Antibody mutations at a methionine-rich protein surface

A methionine on a helix of the target lies where the heavy and light chains of an antibody Fv meet it, among further methionines, charged side chains and a proline-rich loop. The target is a protein annotated as RNA signal recognition particle 4.5S RNA.

Target sequence: MSYIDGFVIAVPTANKQKFIEHARHFDSLFIELGATRVIEAWGDDVPDGKVTDFSRAVQATAEETVAFSWVEWPDKATRHAGMKKMMEDPRMDPSTPGNPPMPFDGKRMIFGGFEPVVEVTA

Starting Fv: VH: QVQLQQWGAGLLKPSETLSLTCAVYGGSISDLYWSWIRQPPGKGLEWIGEIDEYGSTNYNPSLKSRVTMSVDTSKNQFSLKVSSVTAADTAVYFCARLALFLQALDVWGKGTTVTVSS VL: QSVLTQPPSASGTPGQRVSISCSGSSSNIGSQYVWWYQQLPGTAPKLLIFQGEIRPSGVPDRFSGSKSGTSASLAISGLRSEDEADYYCAADDSSLLIIVFGTGTKVTVL

Here is the predicted structure of the unmutated complex.
């Protein structure tokens, strides 16, 4: 059964290119650690909701765009092995000299692990 | 590999201000949160507060009125001040890094023993 | 200030399994990841478990973490003399907006 790490991120709209560069740097490392796919999706047509929405979930301002992102793993065990390696890998450590700085407020990022319970393919 | 080196005065009189500094080696202070934690002799760990590279702080409410943290990104350092100390502030003080993605204090300083005399 | 409760001590003989409980609330363990630390005498705490059950490299697989409701547990299987230490759980608390530690458990190997 595959496994997913999901993310919702409020990114300053002016930082779109920095976000793409940051994502390219770190997302290839997820693949090296055993992930099967990484998607970073930039908000294009994201409506406001009557009760809640993507923007409220991350307290996005008018100057920010919501990114919707996820990492696919072949299973939870592979994800856990990847997380162990990631903890000690300097390339994944944002404090390592030469790593791109985070182009968004990490305090407002939400994320979590998800077990797929329905999968339907074309 | 990131390492933390901490220093400050270890012996204080009541009512003085405790002042400790933590330097970050092998990495940058950016994009992470930096914490101070203390441990009285024979007791458990107490989180004091955290700071980011922008100077935004969050303090333990039990200590908030007496605590000030600061960051100096040009020196790759962050600091703790605790005003109006008493014997209850006698403890080993640790600095530590909070890794956002791991959501854990993953790198710790070696500790600084602070004694408040009577 | 600690809001997570642990037994003050636990003991076992070499080879036994020892479990350490950590009791919290819906604002911490019930809704947050749990971390575990090992602290040898005179040293800083060392991260033992993060995200409830994941071991950093260098931590033996005889250490395991679990969580149910507002409680977490650390298990040490195949107890060894070098496991004699203090153990602390930790979590964010969303109501207090702080990091809270457990009261600590001294593990003794008999």
């Amino acid at each position: 059964m595959s496994y997913i790490d999901g993310f919702v991120i409020a990114v300053p709209t002016a930082n779109k290119q920095k976000f793409i560069e940051h994502a390219r740097h770190f997302d290839s490392l997820f693949i090296e650690l055993g992930a099967t796919r990484v998607i970073e999706a930039w908000g294009d047509d994201v409506p406001d909701g009557k009760v809640t929405d993507f923007s409220r979930a991350v307290q996005a301002t008018a100057e920010e765009t919501v990114a919707f992102s996820w990492v696919e793993w072949p299973d939870k065990a592979t994800r856990h092995a990847g997380m162990k390696k990631m903890m000690e890998d300097p390339r994944m450590d944002p404090s390592t000299p030469g790593n791109p700085p985070m182009p968004f407020d990490g305090k407002r990022m939400i994320f979590g692990g998800f077990e797929p319970v329905v999968e339907v393919t074309a | 590999q990131v390492q933390l080196q901490q220093w400050g005065a270890g012996l204080l009189k009541p009512s003085e201000t405790l002042s400790l500094t933590c330097a970050v080696y092998g990495g940058s202070i950016s994009d992470l949160y930096w914490s101070w934690i203390r441990q009285p002799p024979g007791k458990g760990l107490e989180w004091i507060g955290e700071i980011d590279e922008y100077g935004s702080t969050n303090y333990n409410p039990s200590l908030k009125s007496r605590v000030t943290m600061s960051v100096d990104t040009s020196k790759n350092q962050f600091s703790l001040k605790v005003s109006s100390v008493t014997a209850a502030d006698t403890a080993v003080y640790f600095c530590a890094r909070l890794a956002l993605f791991l959501q854990a204090l993953d790198v710790w300083g070696k500790g600084t023993t602070v004694t408040v005399s009577s | 200030q600690s809001v997570l409760t642990q037994p003050p001590s636990a003991s076992g003989t070499p080879g036994q399994r020892v479990s350490i409980s950590c009791s919290g609330s819906s604002s911490n363990i019930g809704s947050q990841y749990v971390w575990w630390y090992q602290q040898l005498p005179g040293t800083a705490p060392k991260l033992l478990i993060f995200q409830g059950e994941i071991r950093p490299s260098g931590v033996p697989d005889r250490f395991s973490g679990s969580k149910s409701g507002t409680s977490a547990s650390l298990a040490i299987s195949g107890l060894r003399s070098e496991d004699e230490a203090d153990y602390y759980c930790a979590a964010d608390d969303s109501s207090l907006l702080i990091i809270v530690f457990g009261t600590g458990t001294k593990v003794t190997v008999l």

The effect of each mutation is inferred from a predicted interface, so structures and outcomes alike are computed, not measured. Antibody residues are marked HC (heavy chain) or LC (light chain), and unmarked residues belong to the target. Numbering is sequential along each chain and follows no antibody scheme. Each mutant is made from and compared with the template, the best design so far.

1. What do HC L32→N, HC E53→Q, HC Q103→G and LC G52→Y do together? Predicted affinity is about the same, and the template stays. HC N32 trades leucine's packing against P94 and S95 for a hydrogen bond to S95. HC G103 gives up F111, which LC Y33 picks up, while HC 53 and LC 52 make no lasting contact in either form. Gains and losses may cancel.

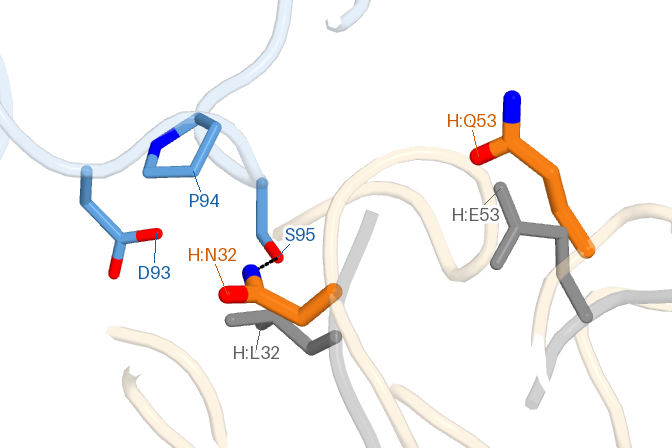
HC L32→N and HC E53→Q with D93, P94 and S95, showing old side chains in gray, new ones in orange and target residues in blue. In every panel, a dashed line is a polar contact in that particular model; the text goes by what most predictions agree on, which may be fewer bonds.

2. How does the framework mutation LC F50→I fare? It is predicted to impair binding severely. LC F50 lies against M83 and M87 on the helix, and with isoleucine the antibody cannot be placed reliably on the target. Aromatic rings pair well with methionine sulfur, and a short, branched side chain probably cannot supply the same broad surface.

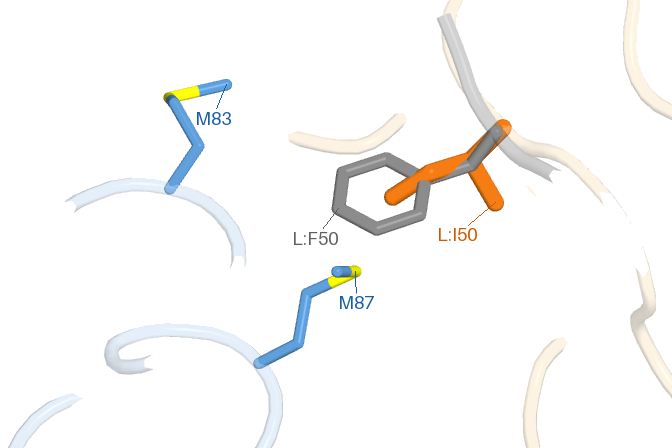
LC F50→I with target residues M83 and M87.

3. What follows from HC Y33→L in CDR-H1? Predicted affinity is higher, and this mutant becomes the template. Tyrosine rests against K107 and hydrogen-bonds to its backbone, whereas leucine keeps only the packing. Elsewhere, HC D106 gains contact with M87 as LC P56 loses it. A compact nonpolar group may suit the lysine's hydrocarbon stem well enough to outweigh the lost bond.

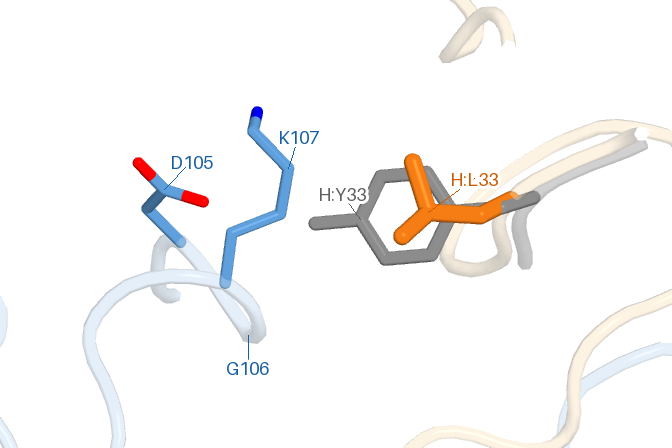
HC Y33→L with target residues D105, G106 and K107.

4. What is the effect of LC F50→M? It is computed to be strongly unfavorable. Methionine still reaches M83 and M87, but HC F101 exchanges F111 for F30, and LC P56 replaces HC D106 against M87. Since isoleucine also fares badly, hydrophobicity alone seems insufficient here, and the flat, rigid ring may help seat the antibody.

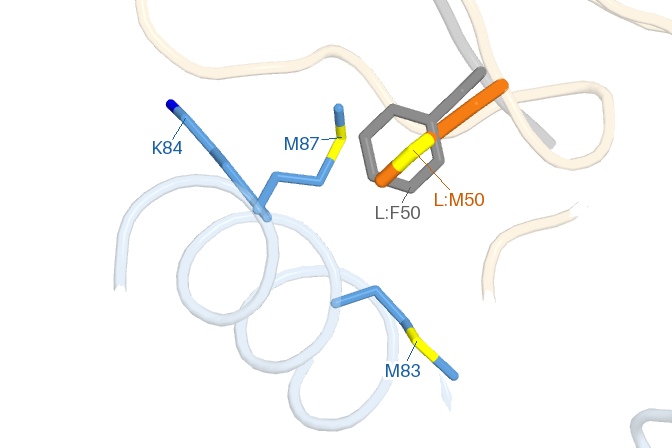
LC F50→M with target residues M83, K84 and M87.

5. How do HC S28→T and HC L33→Y, both in CDR-H1, compare with the template? Predicted affinity is lower. HC T28 keeps the main-chain hydrogen bond with S95, and the restored tyrosine lies against K107 as leucine does. The contacts do not explain the drop, although mutant 3 makes the return to tyrosine the likelier cause.

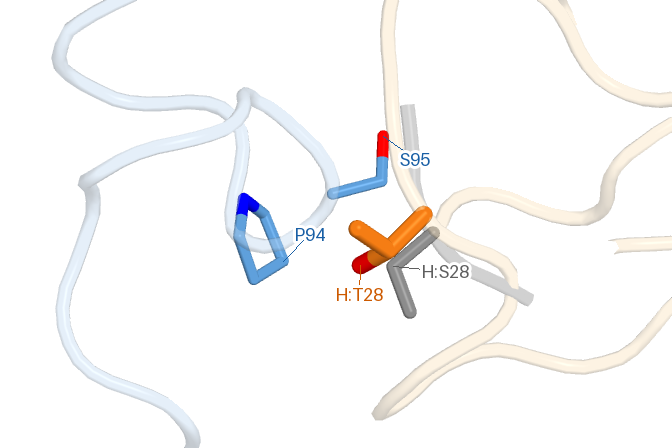
HC S28→T with target residues P94 and S95.

6. What does LC Y33→N in CDR-L1 do? Predicted affinity is much lower. The tyrosine only grazes R79, F111 and G113, and asparagine holds no steady contact. So small a loss hardly explains the result. The ring may support neighboring loops or shield the rim of the interface in a way that a small amide cannot.

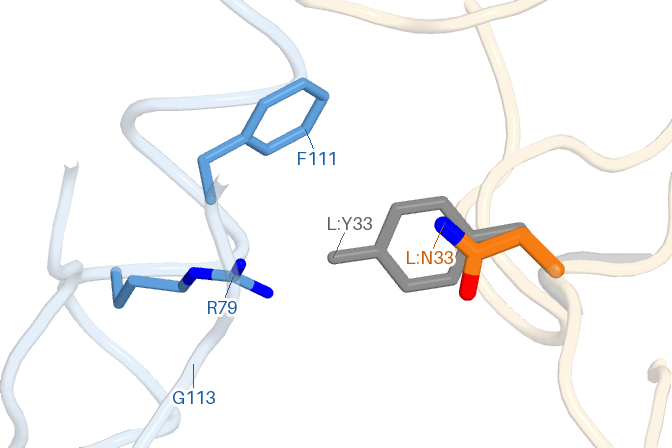
LC Y33→N with target residues R79, F111 and G113.

7. What happens with HC G27→V, HC D31→R, HC D52→T and HC R97→L, spread over the three heavy-chain CDRs? The set is predicted to impair binding greatly, and no dependable complex emerges. In the template, HC G27 skims S95 and P97, HC D31 bonds to the M102 backbone, and HC D52 and HC R97 form salt bridges with K107 and D93, respectively. Removing both charge pairs is a plausible cause, but no mutation is isolated.

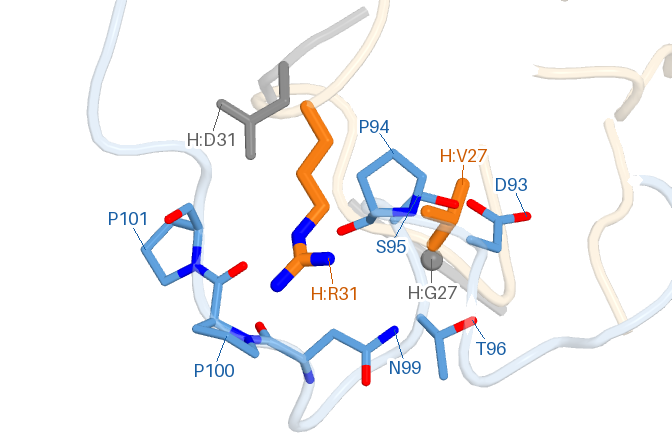
HC D31→R and HC G27→V, laid onto the template's pose, with target loop residues including D93, P94, S95 and P101.

8. What comes of combining HC L32→I, HC L33→F, HC F101→S and LC I54→L? The computed effect is highly unfavorable, and the binding position becomes uncertain. The template's HC F101, in CDR-H3, nestles among F7, M83, M86 and F111, a nonpolar patch that a small, polar serine would cover poorly. The other mutations may contribute by disturbing contacts with P94, K107 and the helix around H80.

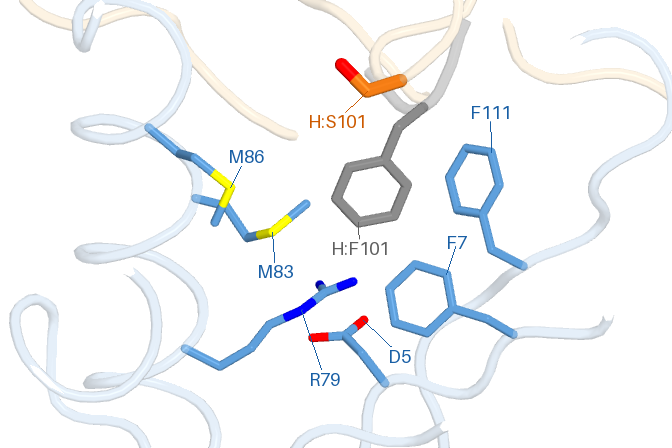
HC F101→S with target residues including F7, M83, M86 and F111.

9. How does the CDR-H3 pair HC L100→N and HC L102→I turn out? Predicted affinity is far lower. HC L100 sits against G106, whereas asparagine merely brushes F111. HC I102 retains leucine's contact with M87, but HC F101 loses F111 and HC D106 loses M87. Added polarity or altered branching may shift the loop, and the two effects cannot be separated.

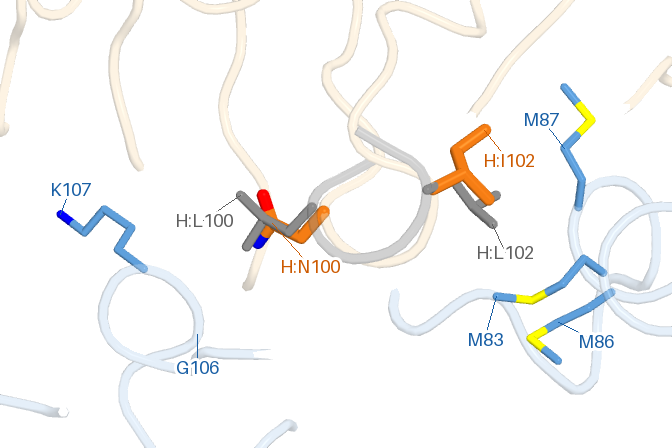
HC L102→I and HC L100→N with target residues M83, M86, M87, G106 and K107.

10. What results from HC L33→Y, HC Q103→G, LC Q51→H and LC E53→D? Together they are predicted to impair binding sharply, leaving no trustworthy bound arrangement. In the template's CDR-L2, LC Q51 hydrogen-bonds to R79, while LC E53 pairs with K76 and leans on H80. Histidine and the shorter aspartate may miss these partners. The mutant also restores the less favored tyrosine and removes a side chain that meets F111, so the cause remains open.

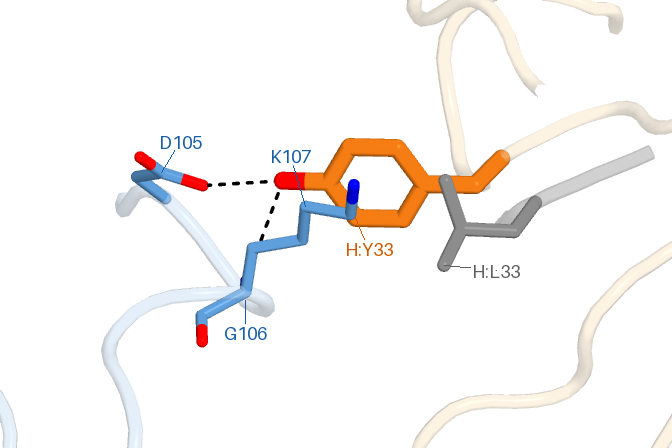
HC L33→Y with target residues D105, G106 and K107.

11. What about HC S28→T together with HC L98→Y in CDR-H3? The pair is predicted to improve binding, and both mutations enter the template. HC T28 keeps the main-chain bond with S95 and adds a hydrogen bond to that residue's backbone. Neither side chain at HC 98 steadily touches the target, so any effect there is probably indirect. Either mutation could account for the gain.

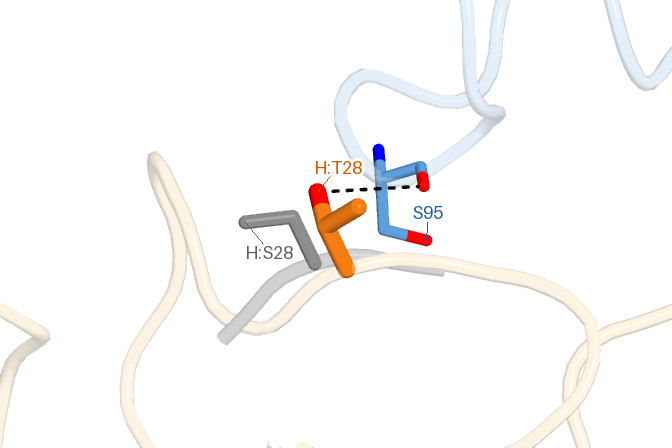
HC S28→T with target residue S95.

12. Where do HC L33→Q and LC P56→Y lead? Predicted affinity falls steeply. Glutamine still lies along K107. LC P56 only skirts K84, while its replacement settles against M87, which LC L47 no longer contacts. The tyrosine may displace that framework leucine, though losing proline's rigidity or making HC 33 polar could also matter.

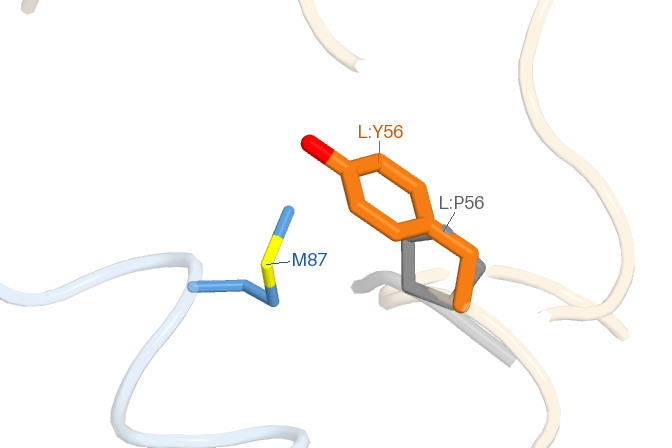
LC P56→Y with target residue M87.

13. How do HC R97→H and HC L102→V in CDR-H3 affect the design? They are computed to be very unfavorable. Arginine's salt bridge with D93 and hydrogen bond to S95 both vanish, while HC 102 touches the helix only lightly before and after. Histidine is shorter and mostly uncharged, which makes it the likelier cause, although it is not tested alone.

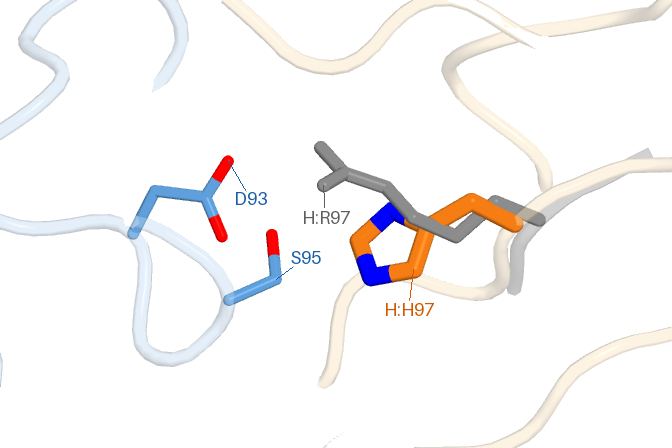
HC R97→H with target residues D93 and S95.

14. What does HC D106→S in CDR-H3 bring? Predicted affinity is essentially unchanged, so the template keeps aspartate. Serine makes fuller contact with M87 and LC S57 gains a backbone hydrogen bond to E88, but HC T28 loses its added bond to S95. The negative charge at this position appears dispensable.

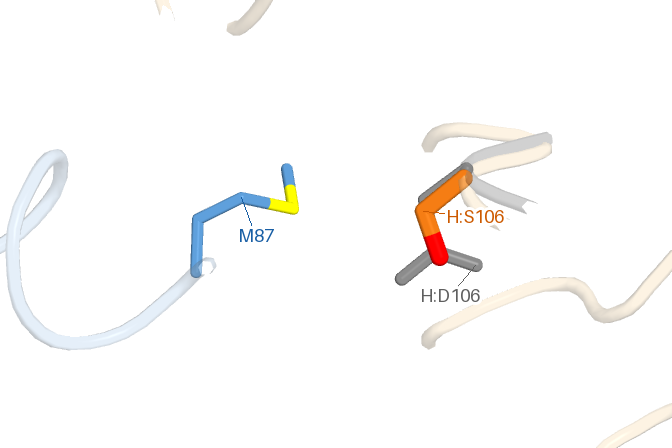
HC D106→S with target residue M87.

15. How does a mutant with HC D31→W, HC D52→E, LC I54→L and LC P56→Q perform? Its predicted affinity is much lower, and its placement on the target is unresolved. HC D31 normally fits against P101 and M102 and bonds to the M102 backbone, where tryptophan may be too bulky. Glutamate preserves the charge facing K107 but changes its reach, and the light-chain mutations alter the surface facing H80, M83 and K84. Any of these could contribute.

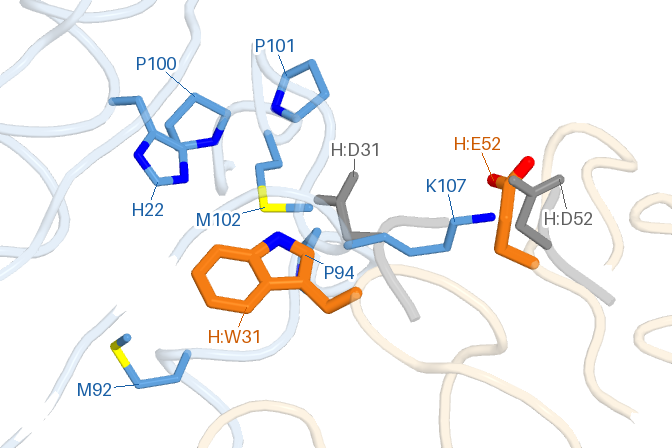
HC D31→W and HC D52→E with target residues including P94, P101, M102 and K107.

16. What is the outcome of HC E53→Q, HC F101→M, HC A104→V and LC G52→N? The combination is computed to be favorable and becomes the template. HC M101 keeps phenylalanine's contacts with F7 and M86 but trades M83 and F111 for M109. HC V104 newly brushes M87, and LC S57 gains a backbone hydrogen bond to E88, while HC 53 and LC 52 remain without steady contacts. A flexible nonpolar side chain may fit the patch better than a ring, but the credit belongs to the whole set.

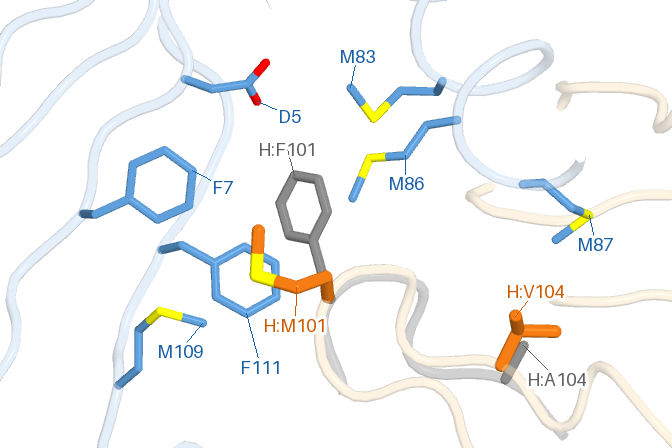
HC F101→M and HC A104→V with target residues including F7, M83, M86, M87, M109 and F111.

Mutant 16 is the best design overall, with far higher predicted affinity than the start and a confidently modelled interface. It carries HC S28→T, HC Y33→L, HC E53→Q, HC L98→Y, HC F101→M, HC A104→V and LC G52→N.

Final Fv: VH: QVQLQQWGAGLLKPSETLSLTCAVYGGTISDLLWSWIRQPPGKGLEWIGEIDQYGSTNYNPSLKSRVTMSVDTSKNQFSLKVSSVTAADTAVYFCARYALMLQVLDVWGKGTTVTVSS VL: QSVLTQPPSASGTPGQRVSISCSGSSSNIGSQYVWWYQQLPGTAPKLLIFQNEIRPSGVPDRFSGSKSGTSASLAISGLRSEDEADYYCAADDSSLLIIVFGTGTKVTVL

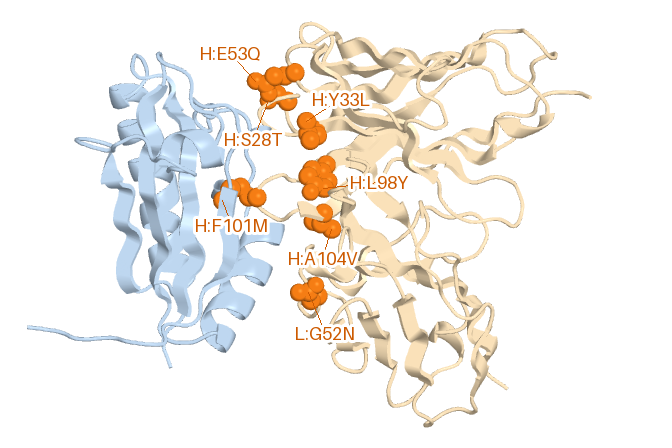
The whole final complex, with the target pale blue, the antibody pale orange and side chains that differ from the start as orange spheres.

The predictions favor a binder that covers the target's methionines with well-shaped nonpolar side chains. Single mutations give the firmest evidence: phenylalanine at LC 50 against M83 and M87, leucine over tyrosine at HC 33 beside K107, and tyrosine over asparagine at LC 33 on the rim. Combined mutations suggest a sizable hydrophobic residue at HC 101, such as methionine reaching F7, M86 and M109, with leucines on either side.

Around this core, the favored designs keep matched polar partners. HC R97 meets D93 and S95, HC D52 meets K107, HC D31 meets the M102 backbone, and the main chain of HC T28 meets S95. On the light chain, LC Q51 and LC S57 hydrogen-bond to R79 and E88, respectively.

The predictions argue against replacing the LC F50 ring with isoleucine or methionine. With less certainty about the individual causes, they also disfavor removing the heavy-chain salt bridges, placing small polar residues at HC 100 or HC 101, and adding bulk at HC 31 or LC 56.